# Nanobody variants against the molybdopterin synthase sulfur carrier subunit from Pirellulaceae

Target sequence: MTSTAPLRILLFAGVRDAAGCDVANVAVDHPVTAAKVIESVAAQIPAAAPLIGVSRLAVDGRYVGPDHVIRHADVELALIPPVSGG

Starting nanobody, numbered sequentially along the chain: EVQLVESGGGLVQPGGSLRLSCAASGFQVRLAVLAWFRQAPGKEREGVSGIIAIEGATYYADSVKGRFTISSDNAKNTVYLQMNSLRPEDTAVYYCARLKLTSSGTLDVSDVKYWGKGTLVTVSS

The two are predicted to dock like this:
Amino acid sequence: MTSTAPLRILLFAGVRDAAGCDVANVAVDHPVTAAKVIESVAAQIPAAAPLIGVSRLAVDGRYVGPDHVIRHADVELALIPPVSGG
Amino acid sequence: EVQLVESGGGLVQPGGSLRLSCAASGFQVRLAVLAWFRQAPGKEREGVSGIIAIEGATYYADSVKGRFTISSDNAKNTVYLQMNSLRPEDTAVYYCARLKLTSSGTLDVSDVKYWGKGTLVTVSS
């Protein structure tokens, strides 16, 4: 289907800095897994791909695992890199 | 279920201090945008301070800059508002709020997704 709206993924901290932008818009068909969303963002922004690959997806204020299913575009999505150092 | 429970309100003299707490459940504070709003009798609800915990960014209304400090404790899933040098015009019900992730720090009520129940702060001699 060509009618899918892009998912908006907000990029924070080091991911935002490496990507040079604060949002990625990826075209996906729903439903889609968190793993696939992360893969799509990494493919779209090669400069940040290593960091995206080790980042976690947050959905509506909670971290999710790679098998988590996103069924609607009306969710808050964020990519959050690991906290280094401490 | 998202819940925001404020505490720490009370009666305090001008020049005094109070610390408000907002205990959050149903989401992780460190992944959200949180803010304090207040409403004095007969006035519109207005933004006081906000925090984007992911970024460590904080925002303040001009009327409270230098007197109020917002902070978070991610382990306790709690946001605080330290209020110093309190004035009678700070008298209001203070609300904890969770905002959209896209909020720009303008502390706009239209960005609020969830409200707490409020805690009353009275500043009176």

All structures and binding outcomes here come from computed predictions, not from measurements.

## Variant 1: T102→N + G105→P

Q: In the binder's CDR3, T102 rests against target L10, while G105 makes no lasting contact. What does changing both do?

A: The modelled interaction gets stronger, and this variant becomes the current lead. N102 only grazes target L10 and P105 stays clear, but the binder's S103 now meets target D22 and hydrogen-bonds to it. Proline may stiffen the loop in a useful shape, though neither change is tested alone.

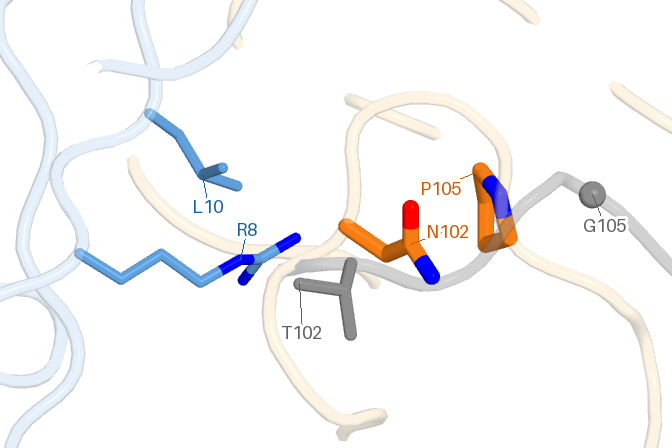
T102→N + G105→P with target R8 and L10; close-ups show old side chains in gray, new ones in orange and target residues in blue. Dashes in these pictures mark polar contacts in a single prediction; only those that persist from model to model count as bonds in the text.

## Variant 2: N102→L

Q: The binder's N102 just brushes target L10. How does a hydrophobic leucine compare?

A: It scores below the current lead. L102 gets no more purchase on target L10, and binder F27 loses its contact with target G61. The extra hydrophobic surface apparently finds no partner.

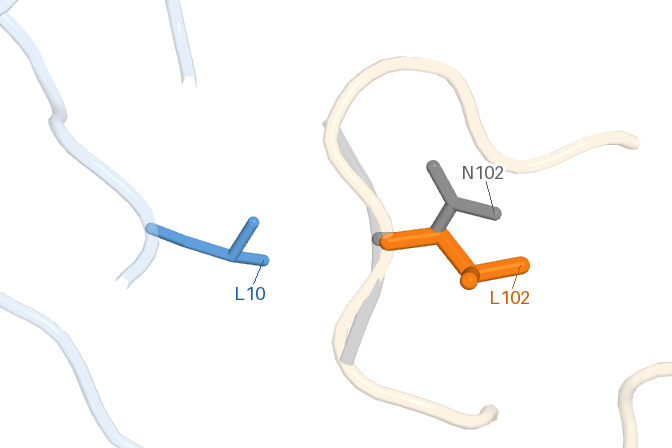
N102→L beside target L10.

## Variant 3: F27→L + K100→M + K113→Q

Q: F27 in CDR1 lies against target G61. In CDR3, K100 grazes target E76, and K113 forms a salt bridge with it. What happens when all three change?

A: The modelled interaction gets much weaker, and the binder cannot be placed reliably. Losing an aromatic ring or the positive charges near target E76 could each be responsible.

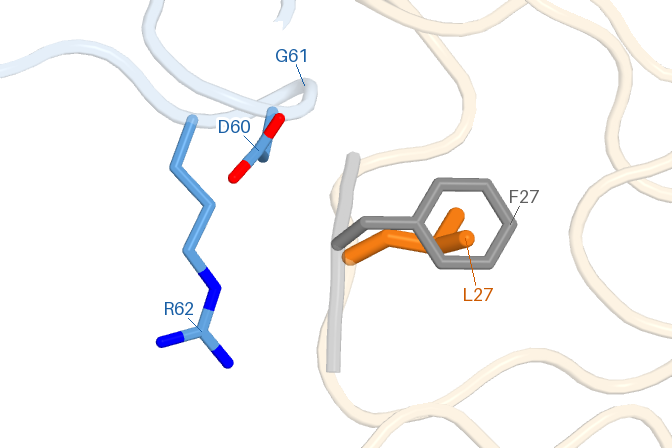
F27→L with target D60, G61 and R62.

## Variant 4: I52→V

Q: I52 in CDR2 sits at the edge of target F12. Does trimming it by one carbon matter?

A: The change is predicted to be neutral, so the current lead stays. V52 still skims target F12. Binder I54 loses touch with target I80, and binder S103 fits less closely against target D22, without evident cost.

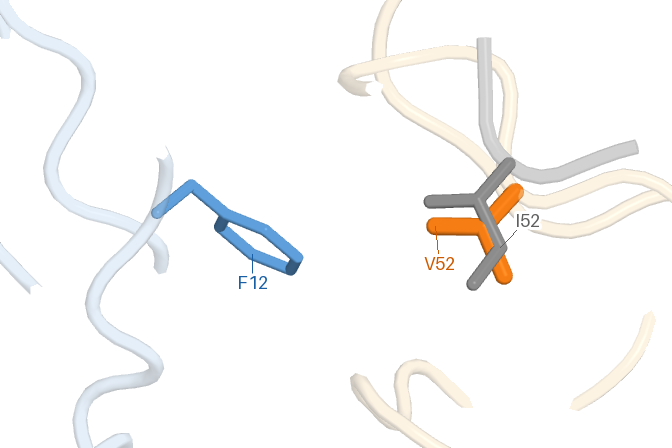
I52→V beside target F12.

## Variant 5: I54→V + E55→W

Q: In CDR2, I54 nestles against target F12 and I80, while E55 touches F12 and pairs with target R16. What follows from shrinking the first and making the second aromatic?

A: The variant scores far below the current lead, with no dependable binding arrangement. Tryptophan cannot form the salt bridge, and valine offers less hydrophobic surface, but the two effects cannot be separated here.

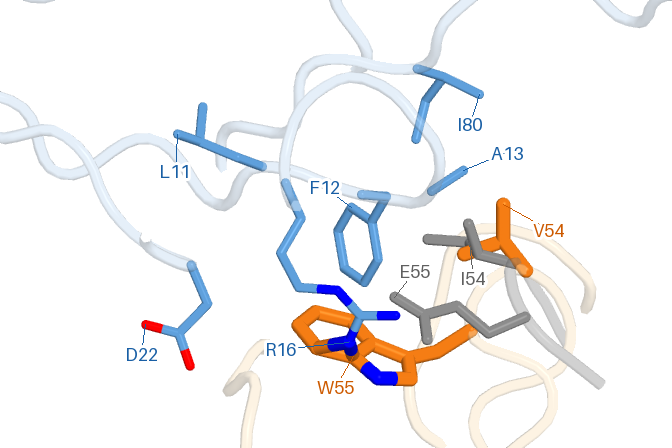
I54→V + E55→W with target L11, F12, A13, R16, D22 and I80.

## Variant 6: E55→I

Q: The binder's E55 has both a hydrophobic neighbor, target F12, and a charged partner, target R16. How does isoleucine fare between them?

A: This single change is predicted to be strongly deleterious, and the model no longer settles on a pose. Isoleucine might suit the aromatic ring, but it cannot pair with arginine, so the acidic group is probably central to this contact.

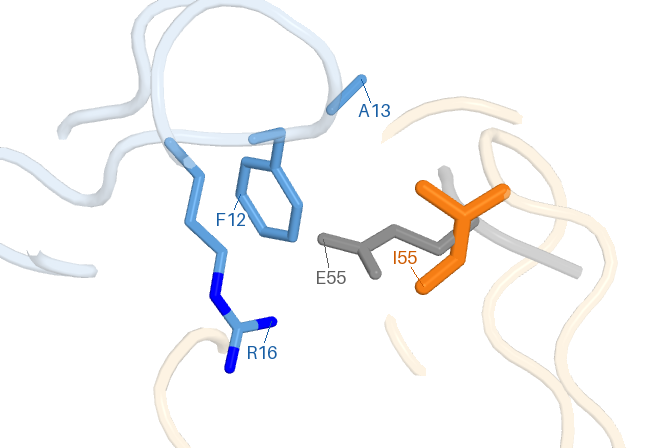
E55→I with target F12, A13 and R16.

## Variant 7: F27→M + K113→A

Q: Binder F27 covers target G61, and binder K113 bridges to target E76. What do a flexible methionine and a short alanine do in their place?

A: The modelled interaction becomes far weaker, leaving the binder's position uncertain. As in variant 3, the ring and the lysine go together, so either loss or both may matter.

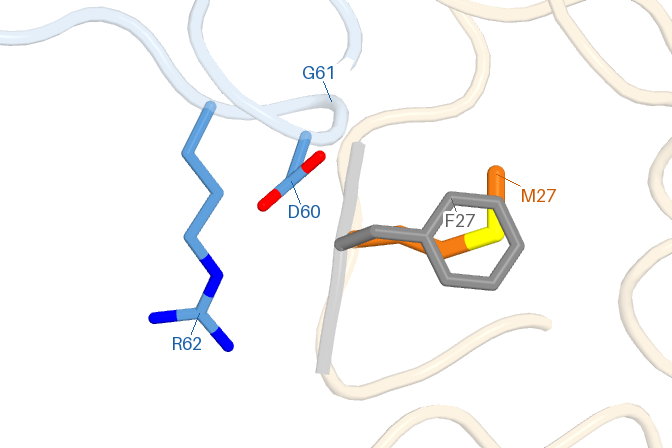
F27→M with target D60, G61 and R62.

## Variant 8: R30→L

Q: R30 in CDR1 lies close to target R56, another positive residue. What is the effect of leucine here?

A: The change is predicted to be strongly beneficial, and the current lead now carries L30 along with N102 and P105. The leucine makes no persistent contact with the target. The gain therefore probably comes from removing repulsion between like charges.

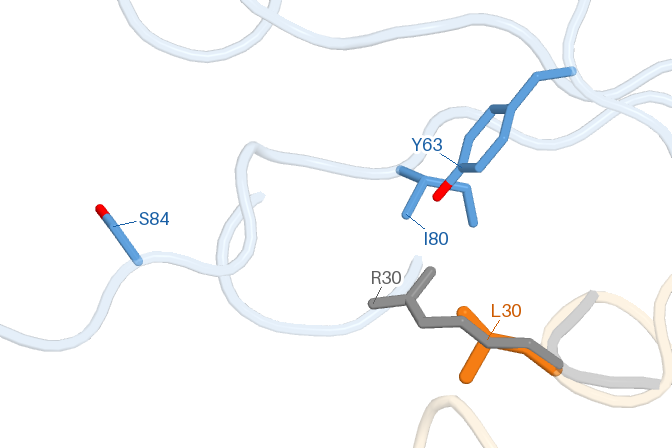
R30→L with target Y63, I80 and S84.

## Variant 9: I54→F + R98→Q + N102→Q

Q: Binder I54 contacts target F12 and I80. In CDR3, R98 forms a salt bridge with target E76, and N102 grazes target L10 and F12. How does this triple change fare?

A: It scores far below the current lead. F54 and Q102 keep their predecessors' contacts, but Q98 lets go of the target, and binder F27 slips off target G61. The missing salt bridge is a plausible cause, although it is not isolated.

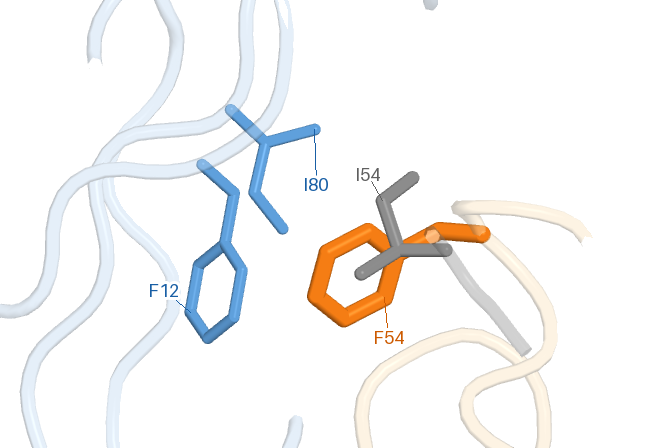
I54→F with target F12 and I80.

## Variant 10: E55→D + R98→Y + N102→H

Q: Binder E55 touches target F12, hydrogen-bonds to the backbone of target A13 and pairs with target R16. Binder R98 pairs with target E76, while N102 skims target L10 and F12. What happens when all three are replaced?

A: The modelled interaction gets much weaker. D55 keeps the salt bridge but loses target F12 and A13, perhaps because it is shorter. Y98 only brushes target D60, G61 and E76, and H102 remains peripheral. Binder L31 gains target A58, while binder K113 sits less snugly against target E76. The losses at 55 and 98 could both contribute.

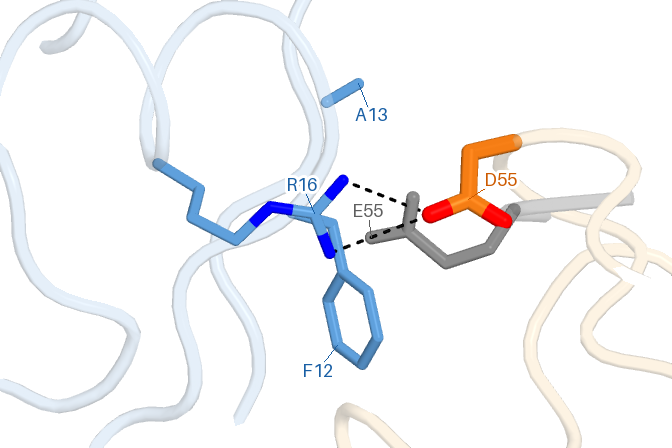
E55→D with target F12, A13 and R16.

## Variant 11: R98→Y + L101→K + S103→R

Q: In CDR3, R98 bridges to target E76, and S103 hydrogen-bonds to target D22. L101 lies against target L10, F12 and E76, with a backbone hydrogen bond to the last. What does rearranging the loop's positive charges do?

A: The combination is predicted to be highly deleterious, and no reliable complex emerges. It removes a salt bridge and puts charge beside a hydrophobic patch, either of which could disrupt the fit.

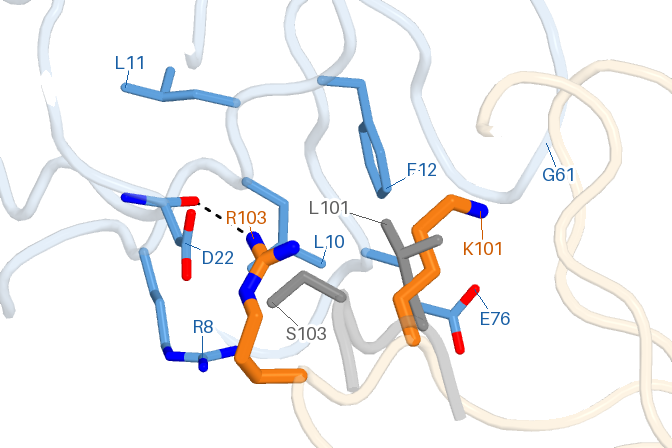
L101→K + S103→R with target R8, L10, L11, F12, D22, G61 and E76.

## Variant 12: S103→N

Q: The binder's S103 touches target D22 and hydrogen-bonds to it. How does a larger polar side chain compare?

A: It scores about level with the current lead and is not kept. N103 reaches target L10, F12 and D22, and hydrogen-bonds to the backbone of target L11 instead. One hydrogen bond seems to stand in for the other.

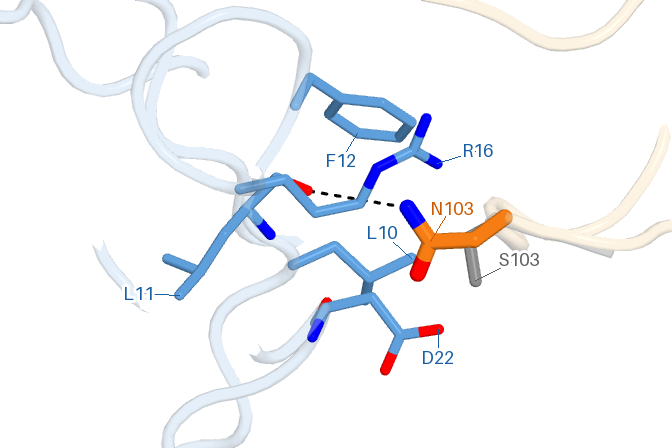
S103→N with target L10, L11, F12, R16 and D22.

## Variant 13: Q28→E + S103→N

Q: Q28 in CDR1 shares a backbone-to-backbone hydrogen bond with target G61, and binder S103 bonds to target D22. What comes of changing them together?

A: The modelled interaction is essentially unchanged, and the current lead stands. E28 keeps the bond, as expected for a contact made through the main chain. N103 rests against target L10 and D22, this time without a hydrogen bond.

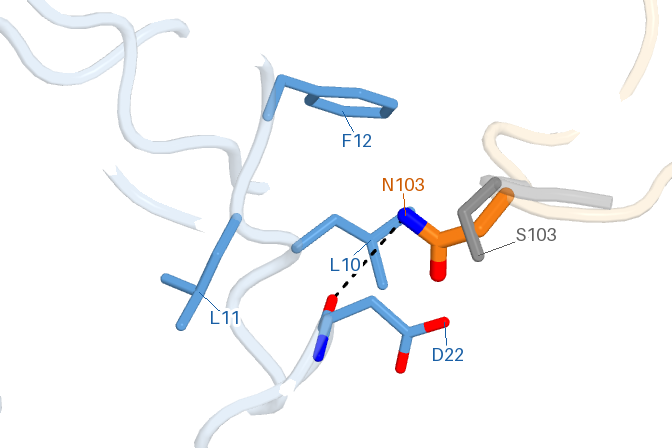
S103→N with target L10, L11, F12 and D22.

## Variant 14: F27→S

Q: The ring of binder F27 lies over target G61. What happens with a small polar residue there?

A: The variant scores far below the current lead, and the binder shifts. S27 merely grazes target R62. Binder Q28 moves its backbone bond from target G61 to Y63, binder L31 loses target G61 and R62, and binder L30 meets target A58. Glycine leaves its backbone exposed to a flat ring, and that fit probably holds CDR1 in register.

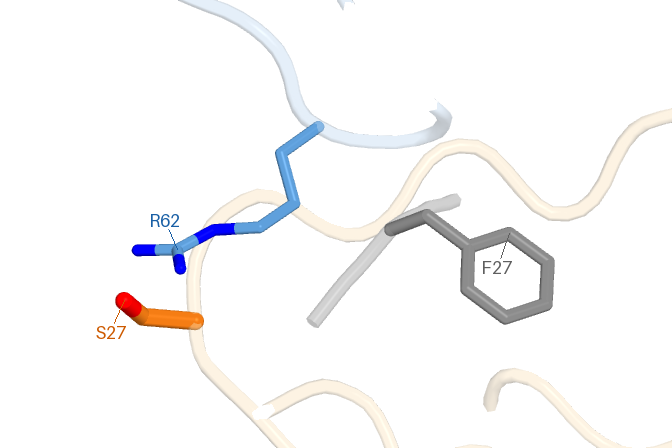
F27→S near target R62, with the old binder laid onto the new pose.

## Variant 15: E55→Y + K100→R + L101→P

Q: Binder E55 engages target F12, A13 and R16, and K100 brushes target E76. Binder L101 contacts target L10 and F12 and makes a backbone bond to E76. What do these three changes do?

A: The modelled interaction weakens sharply, and the pose becomes uncertain. Losing the acid at 55 may be enough, as in variant 6. Proline also lacks a backbone NH and could distort CDR3.

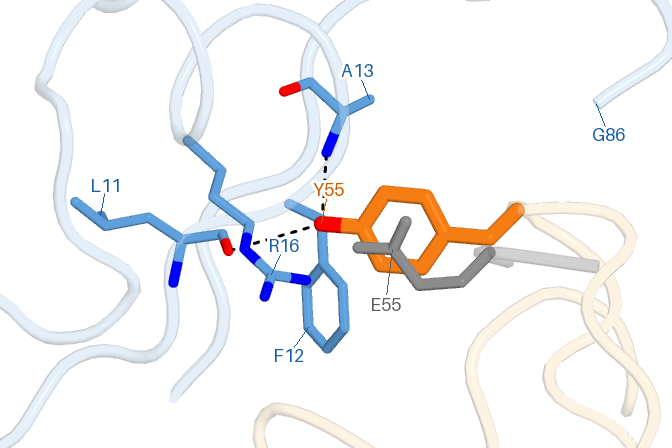
E55→Y with target L11, F12, A13, R16 and G86.

## Variant 16: L31→I + L99→Y + K113→Q

Q: L31 in CDR1 fits against target G61, R62, Y63 and I80. In CDR3, L99 skims target E76, and K113 pairs with it. How does this set of changes fare?

A: It is predicted to be strongly deleterious, with no trustworthy placement of the binder. The salt bridge from 113 is again removed, but new branching at 31 or added bulk at 99 may share the blame.

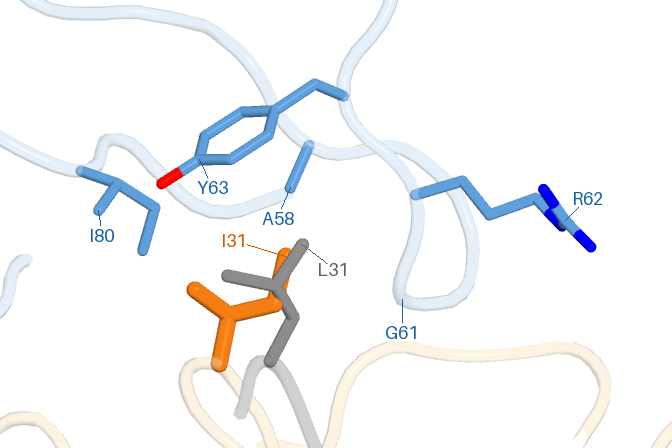
L31→I with target A58, G61, R62, Y63 and I80.

## Variant 17: L31→I

Q: With everything else held fixed, how does isoleucine compare with binder L31 against target G61, R62, Y63 and I80?

A: The modelled interaction gets weaker, though less so than in variant 16. I31 retains the same partners, and binder Q28 adds a contact with target Y63, so the contacts do not explain the drop. Branching nearer the backbone may fit less comfortably.

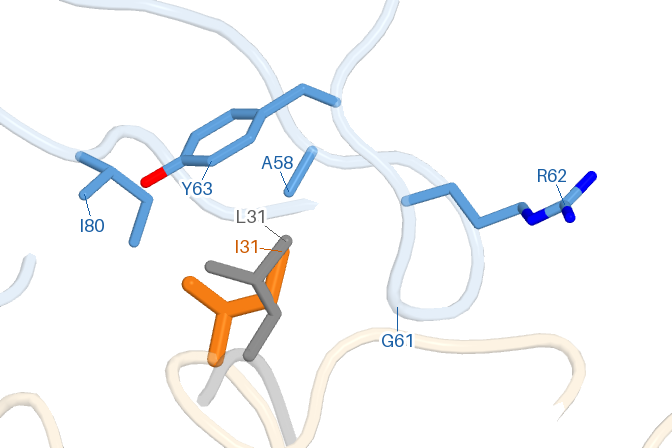
L31→I with target A58, G61, R62, Y63 and I80.

## Variant 18: I52→L + N102→S + S103→N

Q: Binder I52 grazes target F12, N102 skims target L10 and F12, and S103 bonds to target D22. What do these changes to CDR2 and CDR3 do together?

A: The variant scores above the current lead and replaces it, carrying all three changes forward. L52 now settles against target F12, while S102 stays peripheral. N103 touches target F12 and D22 and hydrogen-bonds to the backbone of target L11. Fuller coverage of F12 may explain the gain. Since S103→N alone is predicted to be neutral, the other changes or their combination probably matter.

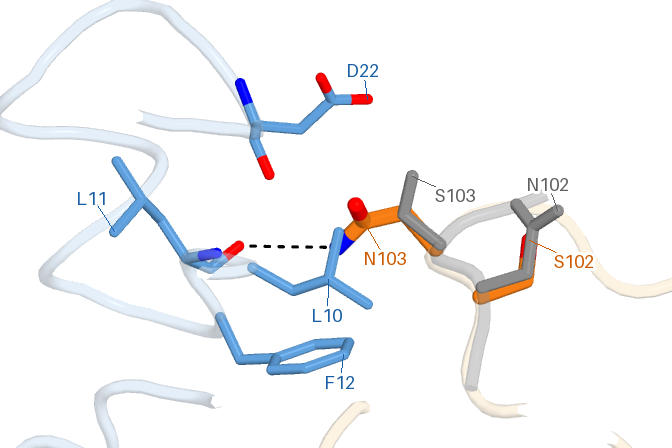
N102→S + S103→N with target L10, L11, F12 and D22.

## Variant 19: Q28→E + L30→G + A57→K

Q: Binder Q28 bonds to target G61 through its backbone, L30 brushes target Y63, and A57 in CDR2 has no regular partner. What is their joint replacement worth?

A: It is predicted to be neutral and is not adopted. E28 keeps the backbone bond, G30 makes no stable contact, and K57 brings a like charge near target R16. Binder N103 gains a hydrogen bond to the backbone of target D22. Small effects may cancel, but the tolerance of glycine supports the idea that removing arginine is what counts at 30.

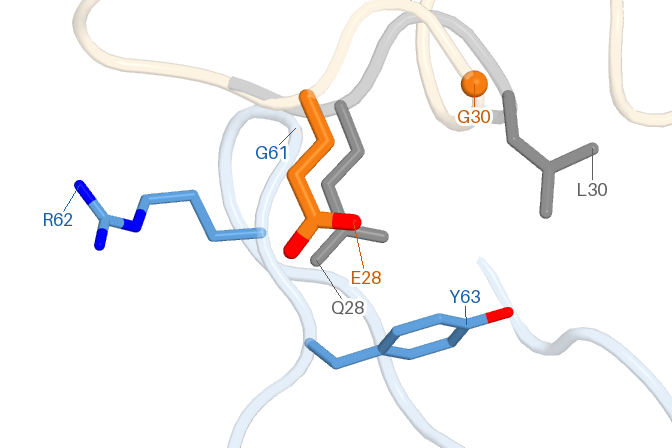
Q28→E + L30→G with target G61, R62 and Y63.

## The final design

Variant 18 is the best overall, differing from the start by R30→L + I52→L + T102→S + S103→N + G105→P. Its modelled interaction is far stronger than the starting nanobody's, and its interface is predicted with confidence.

Final sequence: EVQLVESGGGLVQPGGSLRLSCAASGFQVLLAVLAWFRQAPGKEREGVSGILAIEGATYYADSVKGRFTISSDNAKNTVYLQMNSLRPEDTAVYYCARLKLSNSPTLDVSDVKYWGKGTLVTVSS

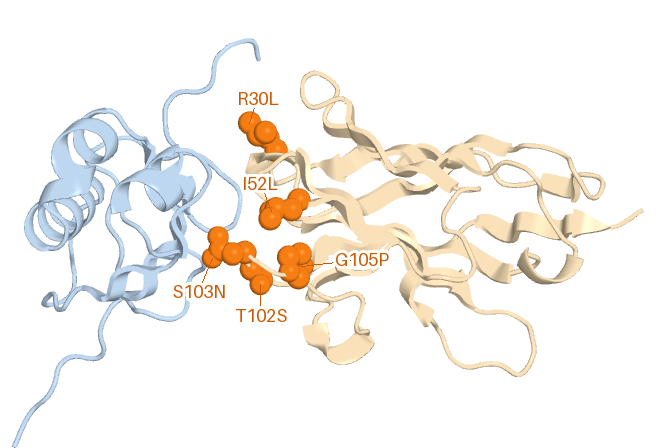
The final complex, with the target in pale blue, the binder in pale orange and side chains that differ from the start as orange spheres.

## What this target wants from a binder

The predictions favor hydrophobic cover for target L10, F12 and I80, supplied by binder L52, I54 and L101, with charged partners alongside. Glutamate at binder position 55 suits target R16 while also reaching F12 and the backbone of A13. Binder R98 and K113 pair with target E76. Every variant that removes either scores far lower, although neither is changed alone.

Along target G61 to Y63, the predictions favor phenylalanine at binder position 27 and leucine at 31. Position 28 works through its backbone and accepts glutamine or glutamate. In CDR3, they favor compact polar residues at 102 and 103, the latter able to hydrogen-bond near target L11 or D22. Proline at 105 is retained, though its own contribution is unknown.

The predictions argue against arginine at binder position 30 near target R56, loss of the acid at 55 or the ring at 27, isoleucine at 31, and leucine at 102. The clearest predicted gain from a single change comes with removing a like charge, even though the replacement makes no firm contact of its own.